The target is a lipocalin-like domain-containing protein from Larkinella, or possibly a single domain of it, and the binder is a 65-residue miniprotein.

Target sequence: MQWKHFHRSVAGLSGLLLVSLPWACLDDHRPPTANELLLINCRSGWMPVGVYSQGDRVGDAAPACYRMIFQSNGQLIFNRQQCSSPDTATVVAEWSLTSNSLSLPYRPGNIYGPPTGGLVEELTSSSLKFSYRGGPDKITEVWACP

Starting binder: MAEVKFIGVPPEIQKKVEELLEEAKKKGETTIQFLKKLRKEFGDYGISIFPNFEKDEIYIEYVER

Predicted complex (target, then binder):
């Protein structure tokens, strides 16, 4: 976030147009959290494993040849160089992780991916699982760092 | 029931999926129930199944092995 620090966070009664920025976090200028480093440090990129409902696989998160790369500048890269169709165009999107809420707005491949993020349920150096709702069901999306 | 969209799927496979979809609609099956049936019928063969629960859509892509 490039927002300047809010001018003055006084007076709560009005919209505080010139002072209503209670704080601005410049993602590019702060060190990553430990969990953010886990996402970033997958050098080969995260490999899709599957999409699950109550332990049963109900679909694919992306084609198996895709790799999802989290960059420290907040960019999300979908690398397709391993795909048999040699489209080397990098798809650039955004990501953020706040507490355990993973946000992936404009995630590449809307055709292949369900939502713009979810709640992280597992994050290690080799495993990323996050959940979201698919109607009444909790859906778990699984990625692995090879 | 989610809308199903096909990407590069051979007509014979598309017809079979459409028949399963019509049966699922008649029975009032949920999108999840249908996805499990698709996985069972076509799990390891030539297609990938990408549900988008936010848009209530299913994308089926044929990938030649």

The site spans the target's strand residues Asp56 to Gly59, the loop from Asp60 to Pro63, another loop around Tyr112, and a patch including Gly134 and Ile139. The binder meets it mainly with its second helix and second strand. All structures and binding effects here are computed, not measured. Each trial mutates the baseline, the best binder so far.

What does P51Y do in the binder's second strand? Prediction: it greatly weakens binding. Pro51 rests against the target's Gly59, whereas the tyrosine variant has no reliable binding pose. A large ring may not fit so close to the target's backbone.

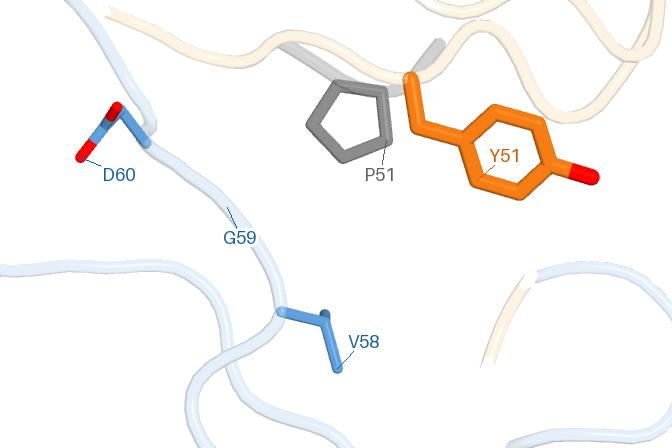
P51Y near target Val58, Gly59 and Asp60, with the old side chain gray, the new one orange and target residues blue. Throughout, dashed lines are the polar contacts of just the one model drawn; the text follows the consensus of the predictions, so the two can differ.

How does F53K fare in the loop after that strand? Prediction: it is far inferior by the score. The binder's Phe53 lies against the target's Gly134 and Ile139; with lysine, the model finds no convincing placement. This nonpolar contact probably suits a charged group poorly.

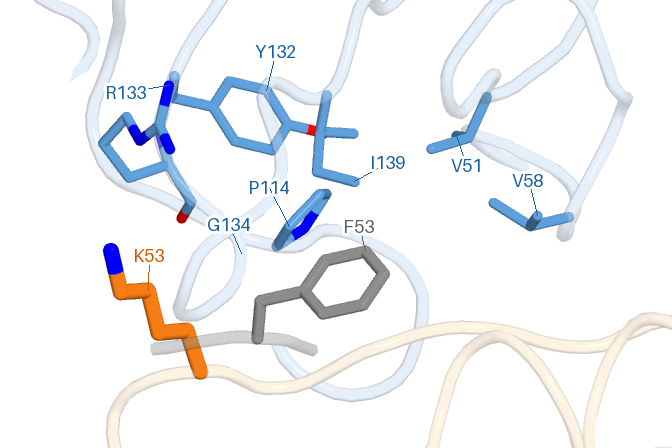
F53K, overlaid on the earlier pose, near target Val51, Gly134 and Ile139.

What about S48V, in the second strand? Prediction: the modelled interface is about as good as before. Serine only grazes the target's Asp60, while valine sits against both Asp60 and Pro63. However, the binder's Phe50 loses its contact with Asp60, perhaps cancelling the gain. The baseline stays.

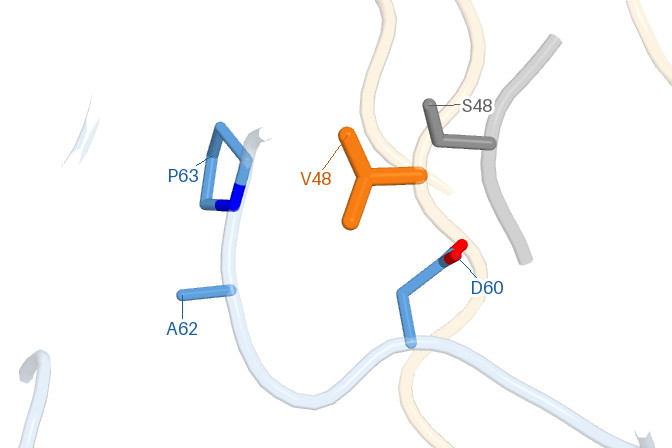
S48V beside target Asp60, Ala62 and Pro63.

What happens with F42E in the second helix? Prediction: it strengthens binding and becomes the baseline. The contacts do not readily explain why. Phenylalanine has no lasting target contact, and glutamate sits near the like-charged target Asp60. Elsewhere, the binder's Glu54 gains contact with target Pro115, while its Ile49 loses one hydrogen bond to Asp60.

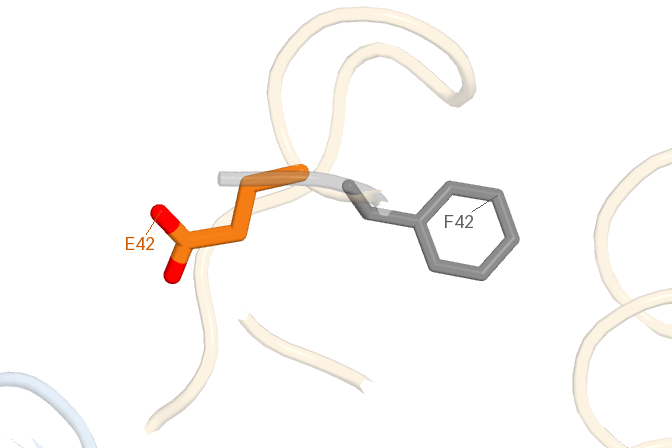
F42E, with no target residue close enough to be drawn.

How does the loop respond to F53Y? Prediction: binding is severely impaired. Tyrosine adds only a hydroxyl to the ring that meets the target's Gly134 and Ile139, yet no dependable pose remains. Together with the lysine result, this suggests a snug spot that dislikes polar groups.

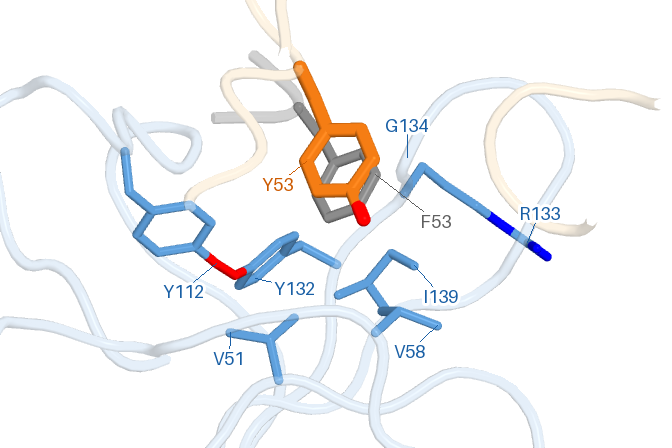
F53Y among target Val51, Tyr132, Gly134 and Ile139.

What comes of R39D in the second helix? Prediction: the calculation favors it, and it is carried forward. The binder's Arg39 lies against the target's Arg57, putting two positive charges together. Aspartate keeps the contact and forms a salt bridge, and the binder's Glu42 now pairs with Arg57 too. Turning repulsion into attraction is the likely benefit.

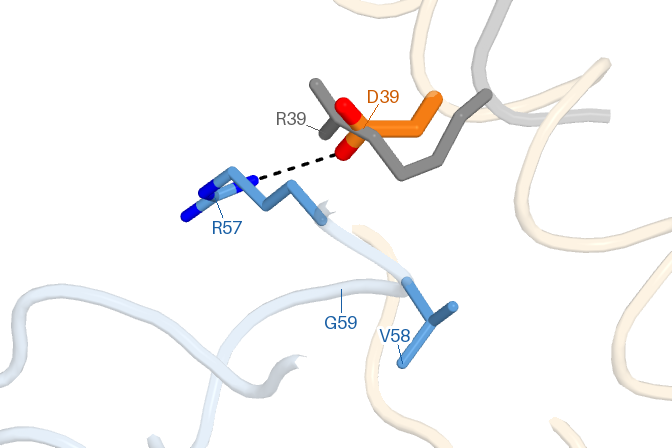
R39D beside target Arg57, Val58 and Gly59.

What does F50H do in the second strand? Prediction: the modelled interface deteriorates. The binder's Phe50 touches the target's Asp60, Ala62, Pro63 and Tyr112. Histidine keeps the last three and hydrogen-bonds to Asp60's backbone, and other hydrogen bonds appear nearby. But the binder's Ile7 and Tyr59 both lose Tyr112, so the added polar contacts seem a poor trade for nonpolar packing.

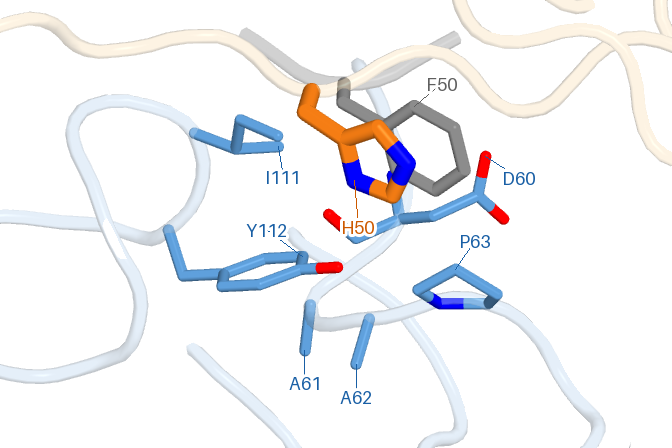
F50H with target Asp60, Ala62, Pro63 and Tyr112.

And F50P at the same position? Prediction: it is strongly disfavored. The phenylalanine's contacts give way to a complex that cannot be placed with confidence. Proline has little reach and lacks a backbone NH, so it may both empty this spot and distort the binder's strand.

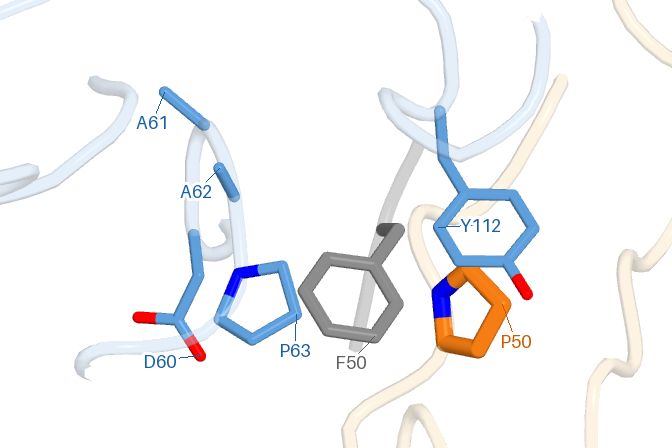
F50P near target Asp60 to Pro63 and Tyr112.

What is the effect of I7T in the first strand? Prediction: binding is essentially unchanged, and the baseline stands. The binder's Ile7 touches the target's Tyr112, while the smaller, more polar threonine makes no persistent contact. That touch appears to contribute little.

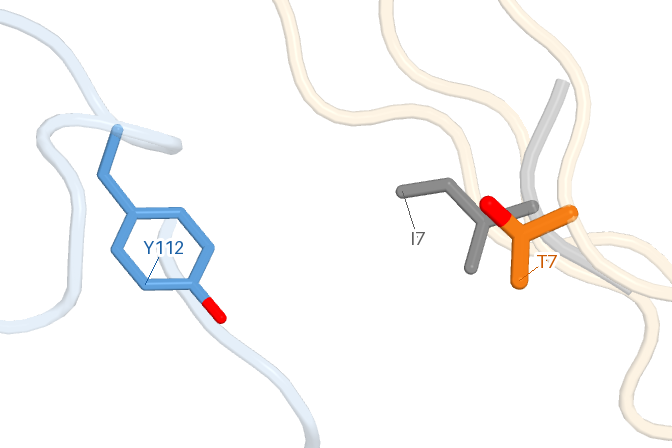
I7T near target Tyr112.

How does K5H+S48V+F50L fare across the first two strands? Prediction: it improves binding, and all three mutations join the baseline. Binder position 5 has no steady target contact as either residue. Val48 again meets the target's Asp60 and Pro63, and Leu50 keeps all the phenylalanine's partners. The binder's Ile49 and Asn52 also settle against target Gly59 and Gly113, respectively. The strand may seat better, but no single mutation can take the credit, and S48V alone was neutral earlier.

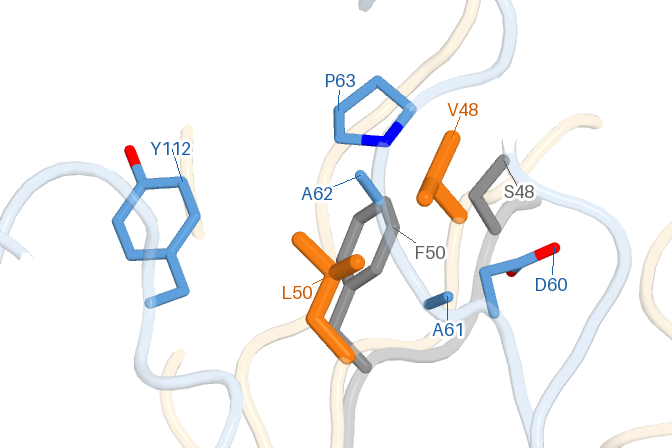
F50L and S48V against target Asp60 to Pro63 and Tyr112.

What about I7V? Prediction: it scores about level with the baseline and is not kept. Like threonine, valine gives up the contact with target Tyr112. The binder's Tyr59 picks up target Ile111, while its Asn52 loses Gly113. Position 7 again looks tolerant.

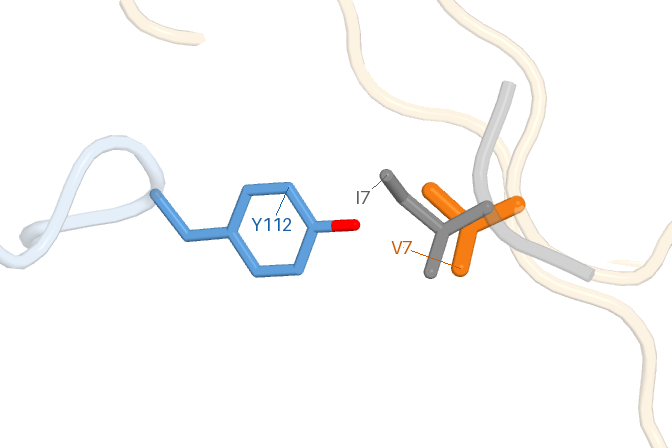
I7V near target Tyr112.

What happens with E42D in the helix? Prediction: it weakens binding. Both acids form a salt bridge with the target's Arg57 and lie near its Asp60, so the contacts alone do not explain the loss. Glutamate's longer reach, or its greater preference for helices, may matter.

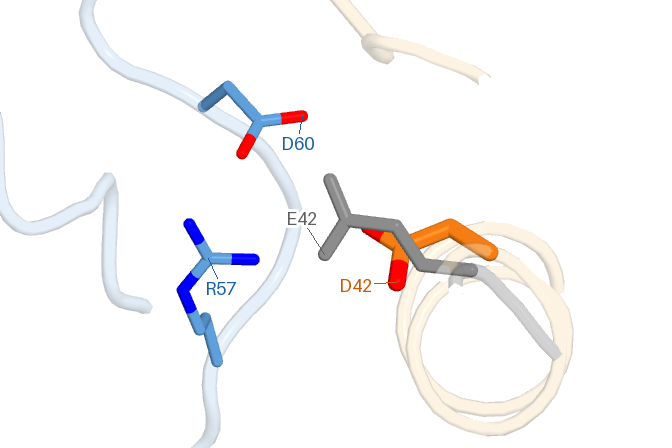
E42D near target Arg57 and Asp60.

What does L50K do? Prediction: the modelled interface deteriorates sharply. Lysine keeps the target's Tyr112, and touches Ala61 and hydrogen-bonds to its backbone, but gives up leucine's contacts with Asp60, Ala62 and Pro63. The binder's Ile7 and Ile49 lose packing as well. As with histidine, a hydrogen bond seems no substitute for nonpolar bulk.

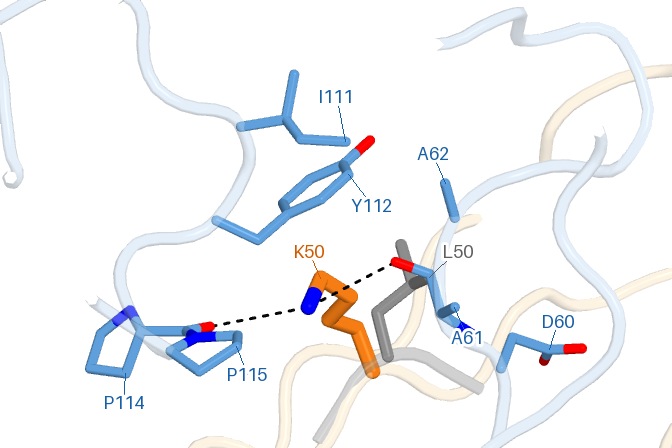
L50K near target Asp60, Ala61, Ala62 and Tyr112.

How does L35K+K36Y+I49V fare across helix and strand? Prediction: it is heavily disfavored by the calculation. In the baseline, the binder's Leu35 and Lys36 lie against target Val58, Lys36 pairs with Asp56, and Ile49 rests on Gly59 while hydrogen-bonding to Asp60. The variant has no trustworthy pose. Adding charge beside Val58, removing the salt bridge or shortening the isoleucine could each be responsible.

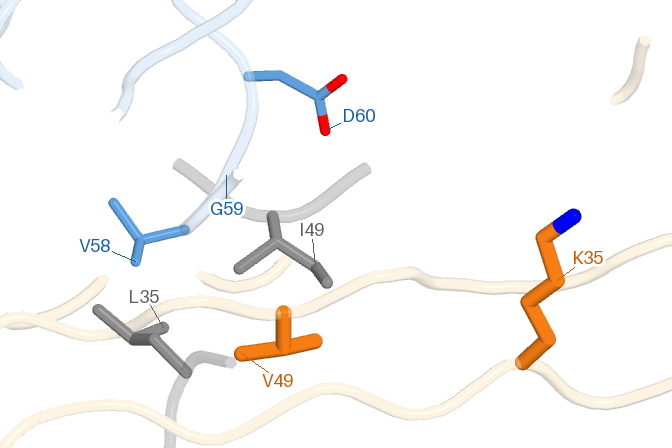
I49V and L35K, overlaid on the earlier pose, near target Val58, Gly59 and Asp60.

What comes of I49N+Y59R+E61L, in the second and third strands? Prediction: it is inferior by the score. The binder's Asn49 keeps the backbone hydrogen bonds with target Asp60 but trades packing on Gly59 for a hydrogen bond to Val58's backbone. Arg59 meets target Tyr112 as the tyrosine did, and Leu61 leans on that ring where glutamate only brushed it. The binder's Val48 and Asn52 lose Pro63 and Gly113, respectively. Despite new contacts elsewhere, the strand may sit less well, though the mutations' effects cannot be separated.

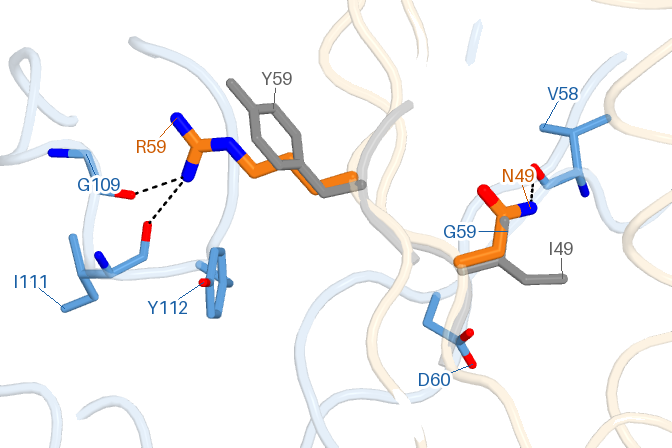
I49N and Y59R near target Val58, Gly59, Asp60 and Tyr112.

What is the effect of D39Q+L50I+E61L? Prediction: it impairs binding. The binder's Gln39 hydrogen-bonds to target Arg57 in place of the salt bridge. Ile50 keeps the target's Ala62 and Pro63 but loses Asp60 and Tyr112, and Leu61 finds no stable partner. Binder residues 48, 49 and 52 also shed contacts. Both the missing charge and the changed shape at position 50 are plausible causes.

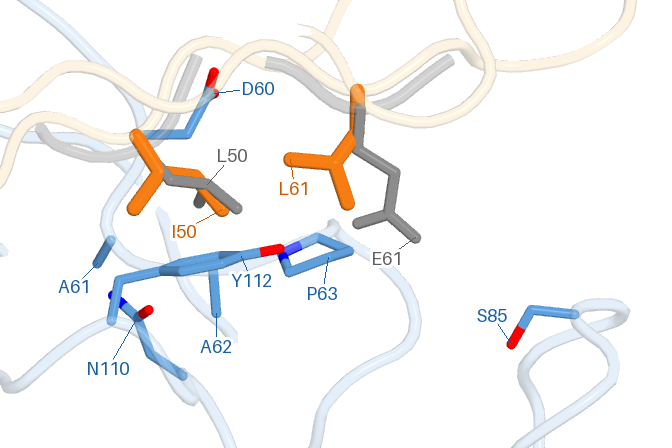
L50I and E61L near target Asp60, Ala62, Pro63 and Tyr112.

What happens with D39Y+E42M+K55N, in the helix and loop? Prediction: the modelled interface gets worse. The binder's Tyr39 lies against target Arg57 and Gly59 and hydrogen-bonds to Asp60. Met42 makes no lasting contact, and Asn55 just grazes target Pro114, where lysine had no regular partner. Both salt bridges to Arg57 are gone, a likely cause that this combination cannot isolate.

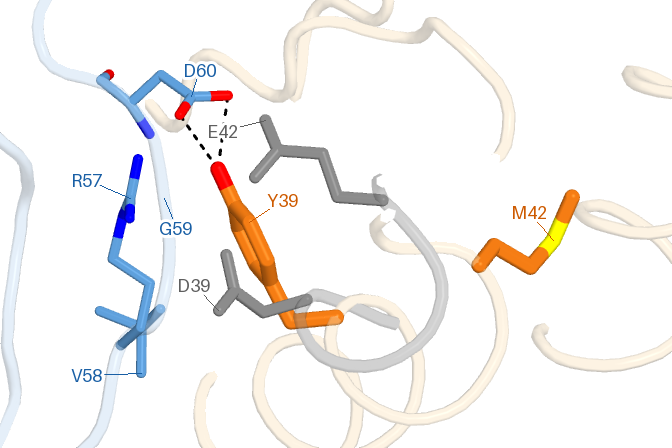
D39Y and E42M near target Arg57, Val58, Gly59 and Asp60.

The best design overall carries K5H+R39D+F42E+S48V+F50L. It is far superior to the start by the score, and its interface is predicted with confidence.

Final binder: MAEVHFIGVPPEIQKKVEELLEEAKKKGETTIQFLKKLDKEEGDYGIVILPNFEKDEIYIEYVER

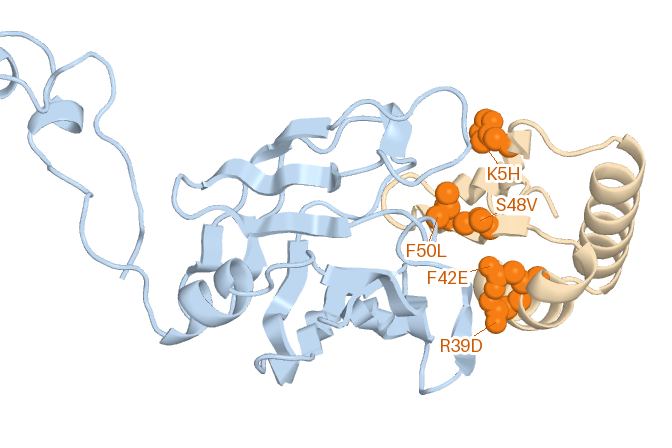
The final complex, with the target pale blue, the binder pale orange and side chains that differ from the start as orange spheres.

For this target, the predictions favor a binder helix with complementary charges: aspartate at 39 and glutamate at 42, both facing the target's Arg57. The best design also retains Lys36 opposite target Asp56, Leu35 on Val58, and Ile32 against Ser53 and Asp137, although none is tested alone.

Along the binder's second strand, they favor nonpolar packing around the backbone hydrogen bonds between Ile49 and target Asp60. Position 50 does well with leucine or phenylalanine spanning the target's Ala62, Pro63 and Tyr112, and valine fits at 48. Pro51 and Phe53 are best kept, the latter against target Gly134 and Ile139, while position 7 accepts smaller side chains.

The calculations argue against arginine at binder position 39, a shorter acid at 42, histidine, lysine or proline at 50, tyrosine at 51, and lysine or even tyrosine at 53. Variants that gain hydrogen bonds while giving up nonpolar packing or salt bridges are repeatedly predicted to bind less well.